Fitting a minibinder to a B3/B4 tRNA-binding domain

How does a small protein hold on to a surface that is both charged and greasy? This site, on a B3/B4 tRNA-binding domain-containing protein from Eubacteriales, sets arginines and lysine beside tyrosine, isoleucine and methionine. A binder has to cover nonpolar patches while leaving the charges access to water or a partner.

The target: MDIRIDAAWKAACPGAALGCLFSRVKVETDCPDLQKEMEQSLEKIAGNLRRDEIVALPRIRDAREGYRAAGKDPHRYRSSCEAMLRRITSGKGLYRINNVVDCNNIVSVESGFSLGTYDTARLTGGVVWQIAPEGTRYPGIGKEEINVEFLPALRDGAGFFGNPSSDSTRAMIRPESQEVLLVIYSFGGADGLESALCRAEELFAIHCGAEEMRRRIIRNDG

The starting 65-residue minibinder: PRELRIKIRNVEAALALIGQAGFGVDLDYDPATGIATLRPDPDQSPEAQERGPRLIEWLAEEFRQ

This is the structural model for those sequences.
């Protein structure tokens, strides 16, 4: 599967880079060791971070500047990592969803990057990270469509399916998912992507039955 | 604040939808009663919160016992 960053998006946000991890996984909802690891990670974050400090975190600041460069108001369109950190510092913790998504969320809140993990059986052809055109919408839950126009979003051969704020339901992880693509969104260059990918690989190996793991970093080589 | 309380029939599936897709809805579950309280999630982006009321209604219809 080819993955690239669109030239117009690279021009608007020169720091645009992706960390990508392909893996086979076994999706499970009852994973006590992962629950303990998540609780420990969240307690550490809550003990060392105040809510008013979140927007000054380097990778949160990078994402907000990237949203502005794409033409989006970061006050109205919050990246997933920022939203999760607000929840943690408010004492609400994070939902426990399944082992794969929980690992995604641990890496996100620990690193400051927003991440998405996608079922590759629901993707067609190559993936491009680009500014979504005016009027772009894709399915949310229920009867809702999510307006993603001008967000820096992922597109495959069938259309847009994910972005750092909100994902389509098309490629969401399901109990039957077997092969996944984990994407780390960077707006501030490739610094830290290797370390975040190593953390993702470690968690996938321990908690997700990961096999055939492959990683790539996509940056200004276009 | 538009919260809605339901006796819920598959709380794990509801949480998976809410948590995976960032949809501006918070679910608070009481296992002793089987009642879920659905409300807007103030920690999500303002755009996501604006979609919350419709999603709360849909979730209540889908998951009410």
């Amino acid at each position: 599967m080819d993955i690239r960053i669109d030239a117009a998006w690279k021009a608007a946000c020169p720091g645009a880079a992706l960390g990508c991890l392909f893996s086979r996984v076994k999706v499970e909802t009852d994973c006590p060791d992962l629950q303990k690891e998540m609780e420990q990670s969240l307690e550490k974050i809550a003990g060392n971070l105040r809510r008013d400090e979140i927007v000054a975190l380097p990778r949160i600041r990078d994402a907000r500047e990237g949203y502005r460069a794409a033409g989006k108001d970061p006050h109205r369109y919050r990246s997933s990592c920022e939203a999760m950190l607000r929840r943690i510092t408010s004492g609400k913790g994070l939902y426990r969803i399944n082992n794969v998504v929980d690992c995604n969320n641990i890496v996100s809140v620990e690193s400051g990057f927003s991440l998405g993990t996608y079922d590759t059986a629901r993707l067609t052809g190559g993936v491009v990270w680009q500014i979504a055109p005016e009027g772009t919408r894709y399915p949310g839950i229920g009867k809702e469509e999510i307006n993603v126009e001008f967000l820096p979003a992922l597109r495959d051969g069938a259309g847009f399916f994910g972005n750092p704020s909100s994902d389509s339901t098309r490629a969401m992880i399901r109990p039957e998912s077997q092969e996944v693509l984990l994407v780390i969104y960077s707006f501030g260059g490739a610094d830290g992507l290797e370390s975040a990918l190593c953390r993702a690989e470690e968690l996938f190996a321990i908690h997700c039955g990961a096999e055939e793991m492959r990683r790539r970093i996509i940056r200004n080589d276009g | 604040p538009r919260e809605l309380r339901i006796k819920i029939r598959n709380v794990e599936a509801a949480l998976a939808l809410i948590g995976q897709a960032g949809f501006g809805v918070d679910l608070d579950y009481d296992p002793a009663t089987g009642i879920a309280t659905l409300r807007p999630d103030p920690d999500q982006s303002p755009e996501a919160q604006e979609r919350g009321p419709r999603l709360i209604e849909w979730l209540a219809e889908e998951f009410r016992q």

Every structure and outcome here is computed, and none has been checked by experiment. Each candidate changes the incumbent, the best design so far. The changed residues always belong to the binder, and the residues they contact belong to the target.

1. A16Y and S45E alter Ala16, which grazes the target's Ile97, and Ser45, which rests against Tyr77 and Arg78. With these in place, the binder is predicted to underperform the incumbent badly. Glu45 gains a salt bridge to Arg78, while Tyr16 takes over the binder's Gln20 contacts with Val101, Met172 and Ile173. Crowding may contribute, but either change could be responsible.

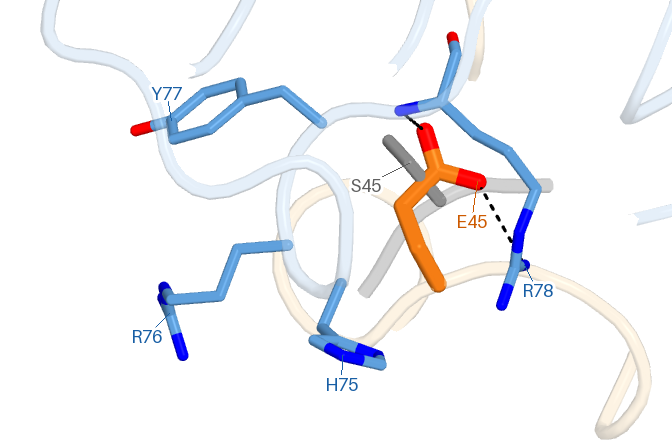
S45E beside the target's Arg76, Tyr77 and Arg78, with the old side chain gray, the new one orange and target residues blue. In every panel, a dashed line is a polar contact in that particular model; the text counts only contacts that most of the models share.

2. F23L shrinks Phe23, which lies against the target's Gly140, Ile141 and Ile146, and G24A alters a glycine with no lasting contact. The predicted takeaway: binding holds steady. Leu23 keeps only Ile141, which the binder's Ala21 now also touches, perhaps compensating. Ala24 finds no partner.

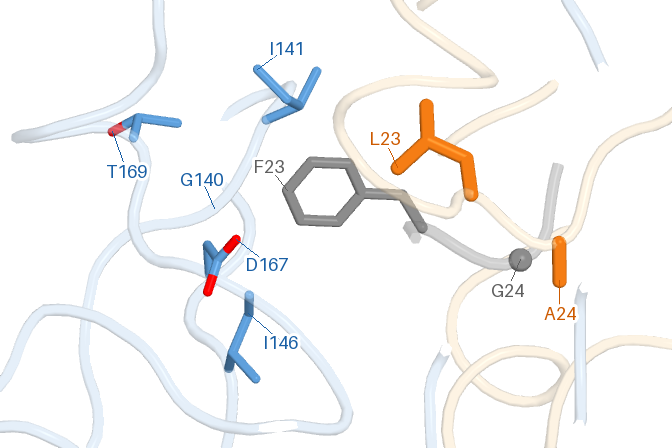
F23L and G24A near the target's Gly140, Ile141 and Ile146.

3. Next come Q20M and E50Q. Gln20 touches the target's Val101, Met172 and Ile173, hydrogen bonding to the last one's backbone, and Glu50 pairs with Arg76. Once these are made, the modelled grip is looser. Met20 reaches Ile97 but cannot keep the hydrogen bond, and Gln50 reduces a salt bridge to a neutral hydrogen bond. The lost charge is a plausible cause, though untested alone.

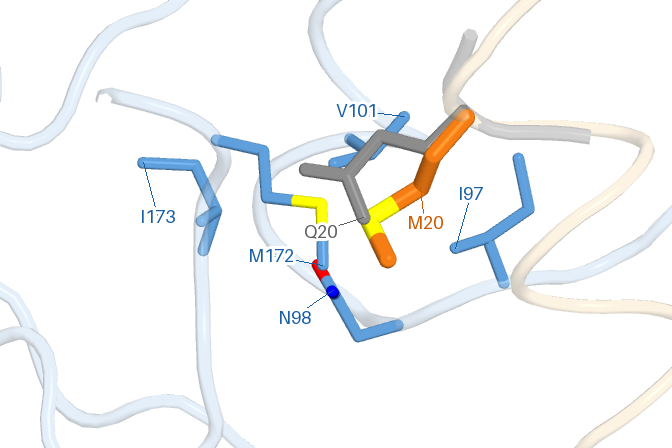
Q20M among the target's Ile97, Val101, Met172 and Ile173.

4. L15V shortens Leu15, which leans on the target's Tyr95 from the first helix. Once it is in the sequence, predicted affinity is essentially unchanged. Valine still reaches the ring, so leucine's extra length seems dispensable.

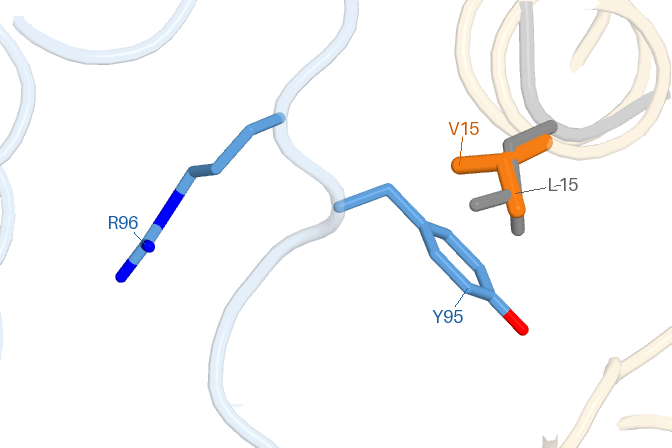
L15V next to the target's Tyr95 and Arg96.

5. D43N and P46H alter Asp43, which forms salt bridges with the target's Arg51 and Lys92, and Pro46, which sits against His75 and Arg76. With both in place, the binder appears to match the incumbent in predicted binding. Asn43 hydrogen bonds to Arg51 and keeps the backbone bond to Arg78, while His46 adds hydrogen bonds to His75 and Arg76. These may offset the lost charge.

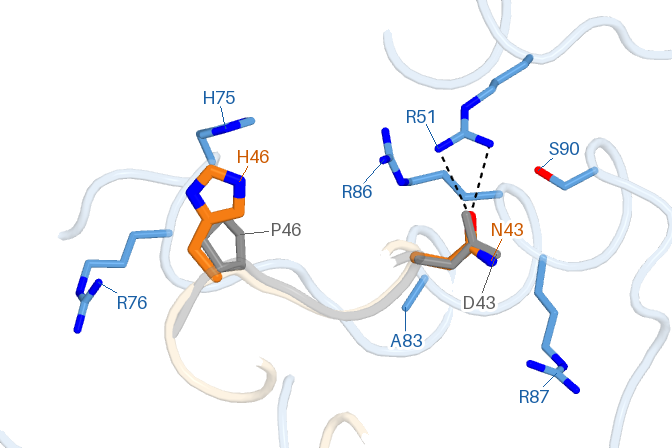
D43N and P46H with the target's Arg51, His75, Arg76 and Arg86.

6. D26Q and D41L replace two acids that pair with the target's Arg87. Asp26, on a strand, also hydrogen bonds to Tyr95, and Asp41 also pairs with Lys92. The computed takeaway: binding deteriorates sharply. Gln26 only skims these residues, and Leu41 merely rests on Arg87. Stripping counter-charges from this basic patch is the likely cost.

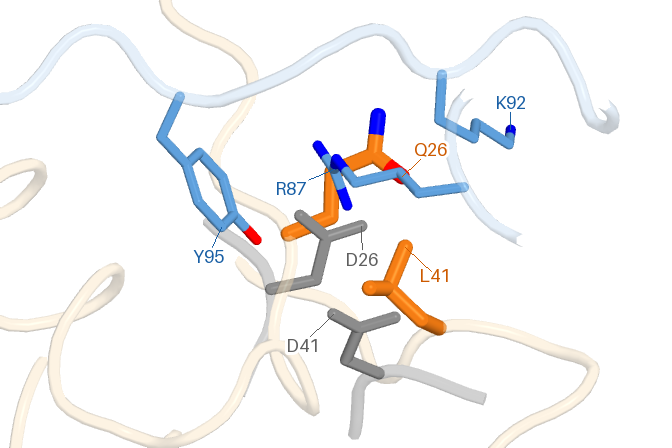
D26Q and D41L facing the target's Arg87, Lys92 and Tyr95.

7. E47D and W58F trim the second helix. Glu47 touches the target's Tyr77 and bonds backbone to backbone with Arg76, while Trp58 covers Gly142. Once these are made, the binder is expected to grip more tightly, and it becomes the incumbent. Both new residues keep the old contacts. Elsewhere the binder's Phe23 reaches Met84, and its Gln20 shifts toward Ile97, losing its Ile173 hydrogen bond. A subtle reseating may explain the gain.

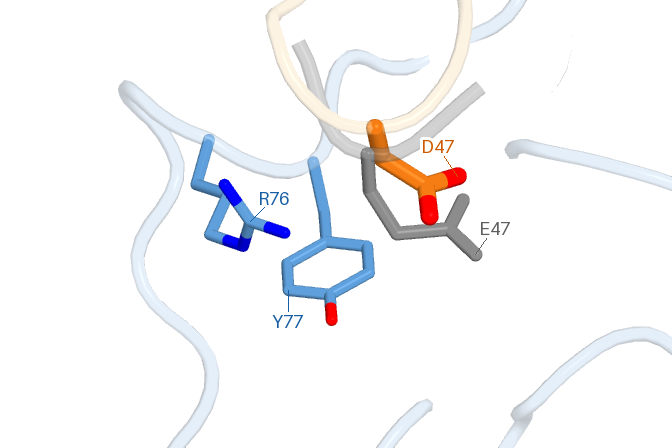
E47D beside the target's Arg76 and Tyr77.

8. S45D and D47S move an acid within the binder. Ser45 lies against the target's Arg78, and Asp47 holds Arg76 and Tyr77. With these in the sequence, predicted affinity is much lower. Asp45 hardly reaches Arg78, and Ser47 loses its contacts, backbone bond included. Even a main-chain bond, it seems, can depend on the surrounding side chains.

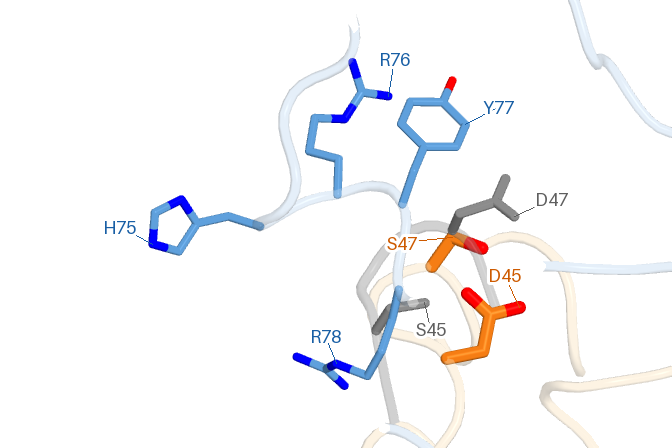
S45D and D47S along the target's His75 to Arg78.

9. L15K puts a charge in place of Leu15, still resting on the target's Tyr95. With it in place, the binder is predicted to outbind the incumbent, and Lys15 is carried forward. It touches the same tyrosine, and the binder's Gln20 regains its bond to Ile173. Lysine's carbon chain may cover the ring while its tip stays in water, though the contacts alone do not explain the gain.

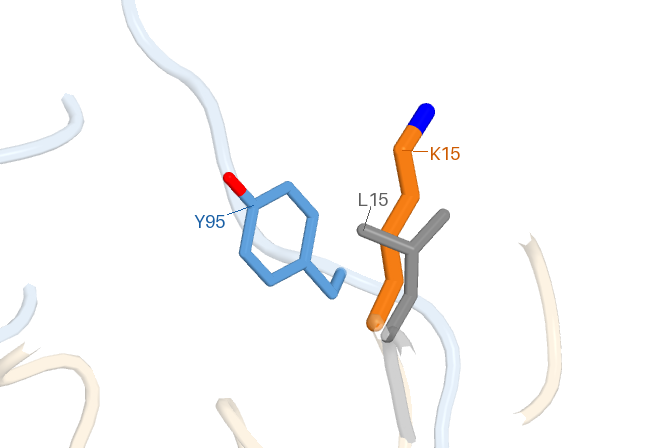
L15K against the target's Tyr95.

10. Q20N shortens Gln20, which contacts the target's Ile97 and Ile173, and R54L replaces Arg54, which lies against Glu144. The modelled takeaway: binding stays level. Asn20 touches Ile141 instead, and Leu54 just brushes Lys143. The binder's own Arg51 now pairs with Glu144, possibly filling in. The Ile173 hydrogen bond looks optional.

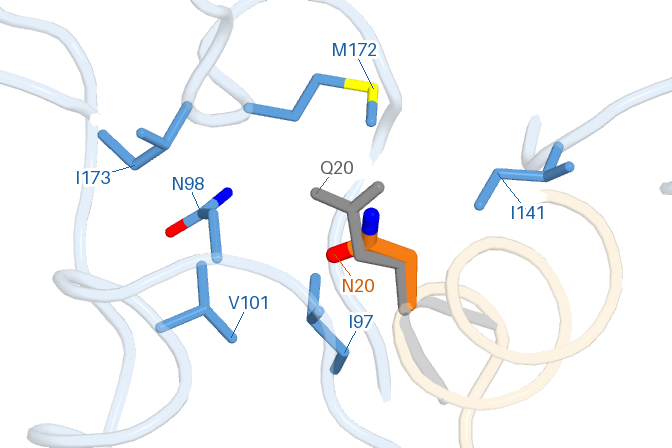
Q20N near the target's Ile97, Ile141 and Ile173.

11. I18K and S45P alter Ile18, another neighbor of the target's Tyr95, and Ser45, which touches Arg78 and hydrogen bonds to the Arg76 backbone. Once these are made, the predicted grip is far looser. Lys18 keeps Tyr95 but brings its positive charge close to Arg87, and Pro45 loses the hydrogen bond. Repulsion, a constrained loop or both could be at work.

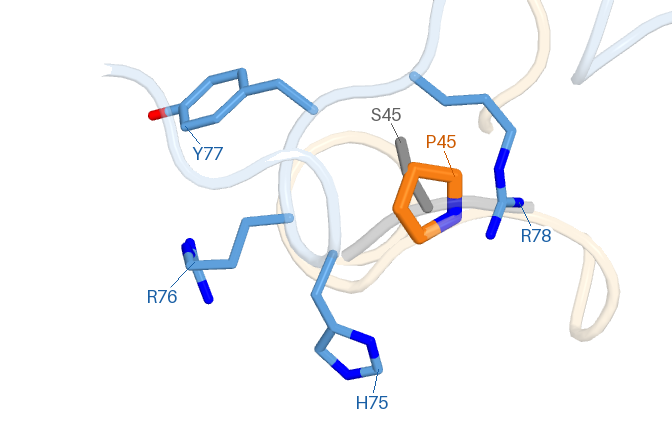
S45P beside the target's Arg76 and Arg78.

12. A16P and A21V replace first-helix alanines that touch the target's Ile97 and Ile141, respectively. Once they are in the sequence, computed affinity is far lower. Both contacts survive, but the binder's Phe23 loses Arg87 and Leu94. Proline and branched valine suit helices less well than alanine, so distortion is a reasonable guess.

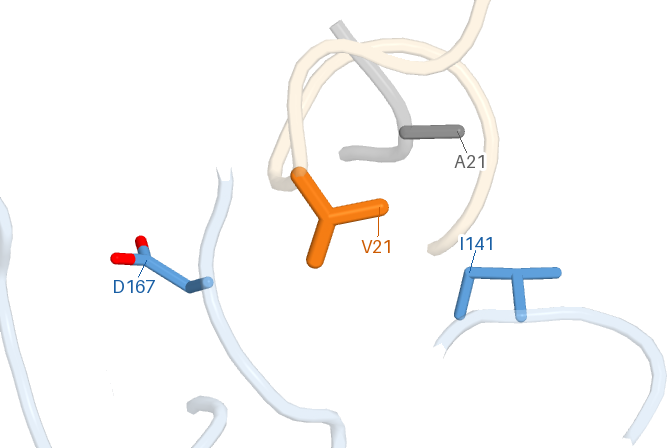
A21V near the target's Ile141 and Asp167.

13. D26N and D47P alter Asp26, now paired with the target's Arg87 and Lys92, and Asp47, the backbone partner of Arg76. With these in place, the binder appears to fall far short of the incumbent in predicted binding. Asn26 keeps only a hydrogen bond to Arg87. Pro47, lacking an amide hydrogen, loses the backbone bond, and the preceding binder loop sheds contacts too. Either loss could matter.

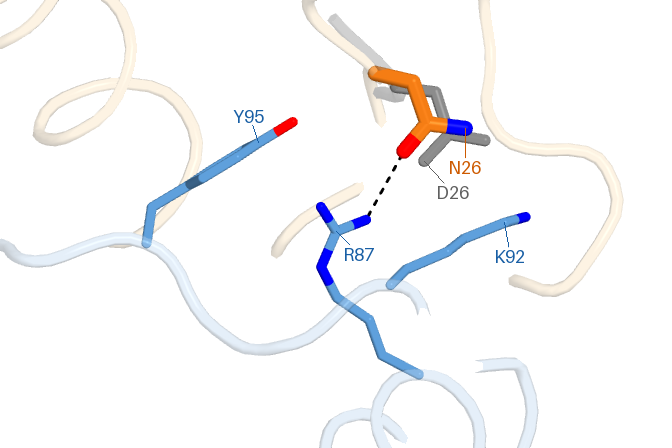
D26N with the target's Arg87, Lys92 and Tyr95.

14. F23W enlarges Phe23, by now nestled among the target's Met84, Arg87, Leu94 and Tyr95, and P40V replaces a strand proline with no stable target contact. The predicted takeaway: binding improves, and both changes join the incumbent. Trp23 keeps the same neighbors, and Val40 stays clear of the target. The larger ring may fill this patch better, although Val40 could help through the fold.

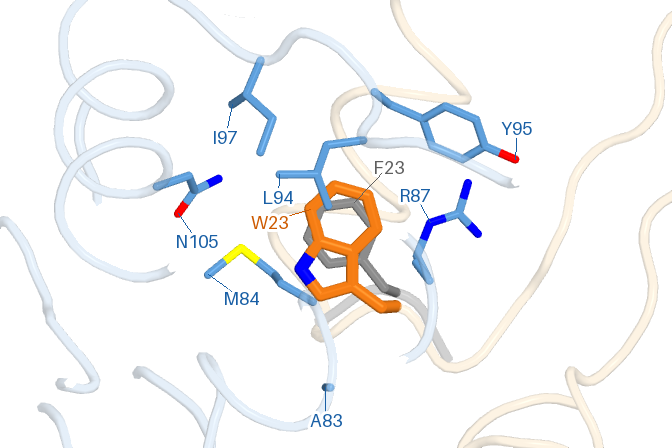
F23W among the target's Met84, Arg87, Leu94 and Tyr95.

15. D43E and E50D resize Asp43 and Glu50, which pair with the target's Arg51 and Arg76, respectively. Once these are made, the binder is expected to grip about as tightly as the incumbent. Both pairings persist, and Glu43 adds a salt bridge to Arg86. Side-chain length seems negotiable here, perhaps because arginines are flexible partners.

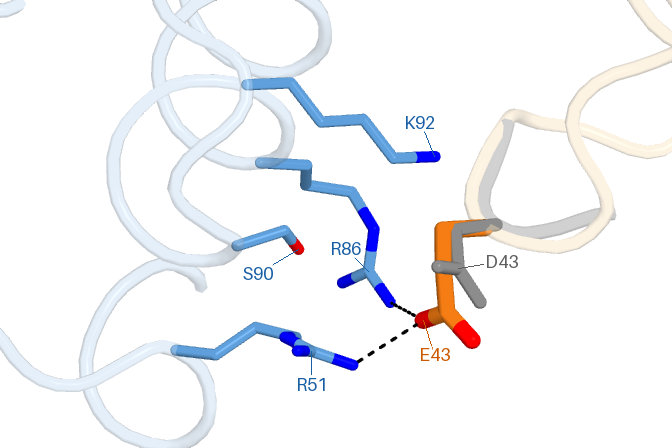
D43E near the target's Arg51 and Arg86.

16. D41Q neutralizes Asp41, the partner of the target's Lys92, and L55G removes a side chain that only grazes Ile141. With these in the sequence, predicted affinity is lower. Neither new residue holds a contact, and the binder's Trp23 slips from Met84 and Arg87 toward Ile141. The missing salt bridge may hurt, as may a glycine loosening the second helix.

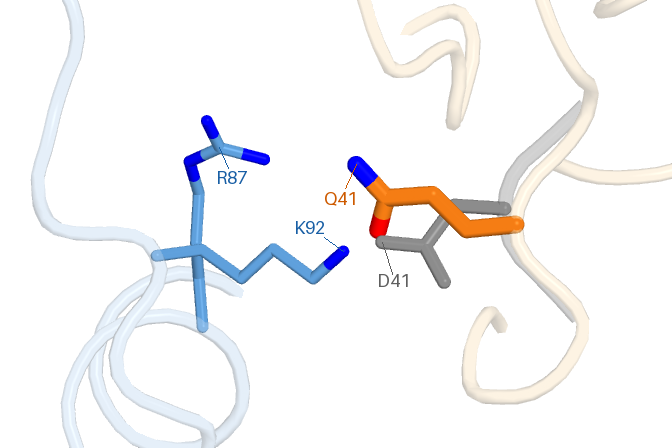
D41Q facing the target's Arg87 and Lys92.

17. W23F and S45Y alter Trp23, among the target's Met84, Arg87, Leu94 and Tyr95, and Ser45, against Arg78. With both in place, the binder is predicted to trail the incumbent by a wide margin. The new residues keep the same partners, so contacts offer no explanation. Phe23 served in earlier incumbents, which casts suspicion on bulky Tyr45 without isolating it.

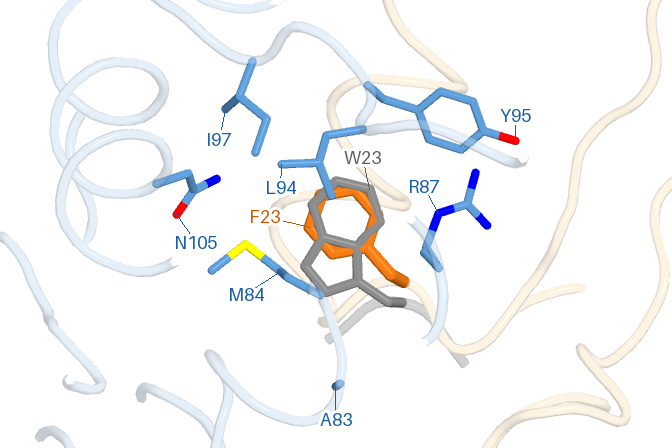
W23F with the target's Met84, Arg87, Leu94 and Tyr95.

18. L27A and Q44P alter Leu27, whose backbone hydrogen bonds to the target's Tyr95, and Gln44, which bonds to the Ala83 backbone. The computed takeaway: binding deteriorates severely. The model finds no reliable placement for this binder, so its contacts cannot be read. Alanine might undersupport the strand, or proline might reshape the loop.

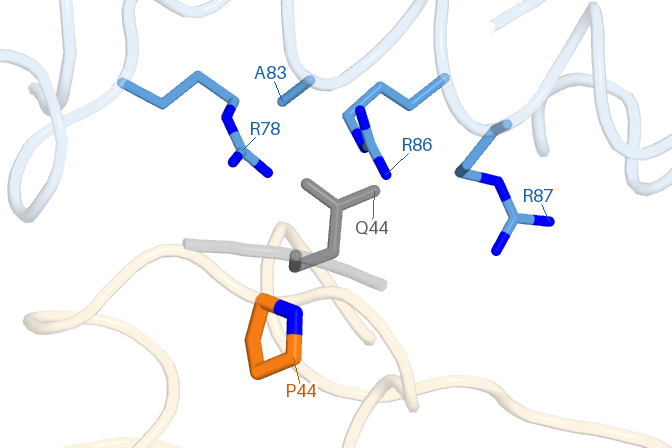
Q44P, overlaid on the incumbent's pose, near the target's Arg78, Ala83 and Arg86.

The best design overall is candidate 14, carrying L15K, F23W, P40V, E47D and W58F. It is predicted to bind far better than the starting design, with a confidently modelled interface.

Its sequence: PRELRIKIRNVEAAKALIGQAGWGVDLDYDPATGIATLRVDPDQSPDAQERGPRLIEFLAEEFRQ

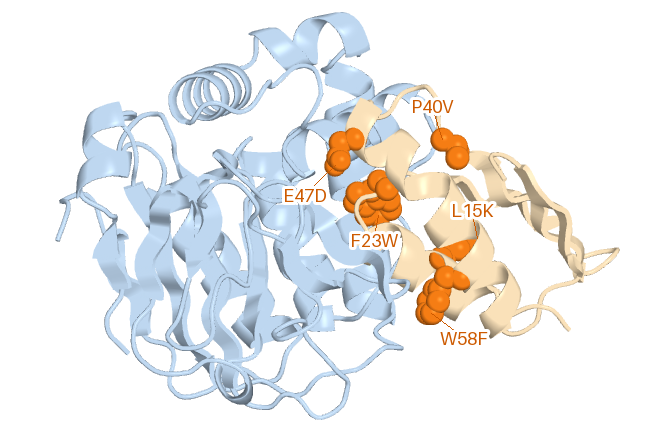
The final complex, with the target pale blue, the binder pale orange and side chains that differ from the start as orange spheres.

So what does this target want? Most changes come in pairs, so individual preferences are tentative. The predictions favor a large aromatic at binder position 23, set among the target's Met84, Arg87, Leu94 and Tyr95. That tyrosine is also held by the binder's Lys15, Ile18, Asp26 and Leu27 backbone. Alanines at 16 and 21 suit the target's Ile97 and Ile141, and phenylalanine at 58 suffices over Gly142.

For the basic surface, the predictions favor acids at binder positions 26, 41 and 50, facing the target's Arg87, Lys92 and Arg76, while position 43 accepts aspartate, glutamate or asparagine. They also favor keeping the binder's Gln44, small Ser45 and Asp47, which hold the target's Ala83 and its loop from Arg76 to Arg78. Every candidate that replaces Ser45 or introduces a proline fares far worse in the models. Those changes are best avoided, along with bulk at 16, a positive charge at 18 and loss of the acid at 26.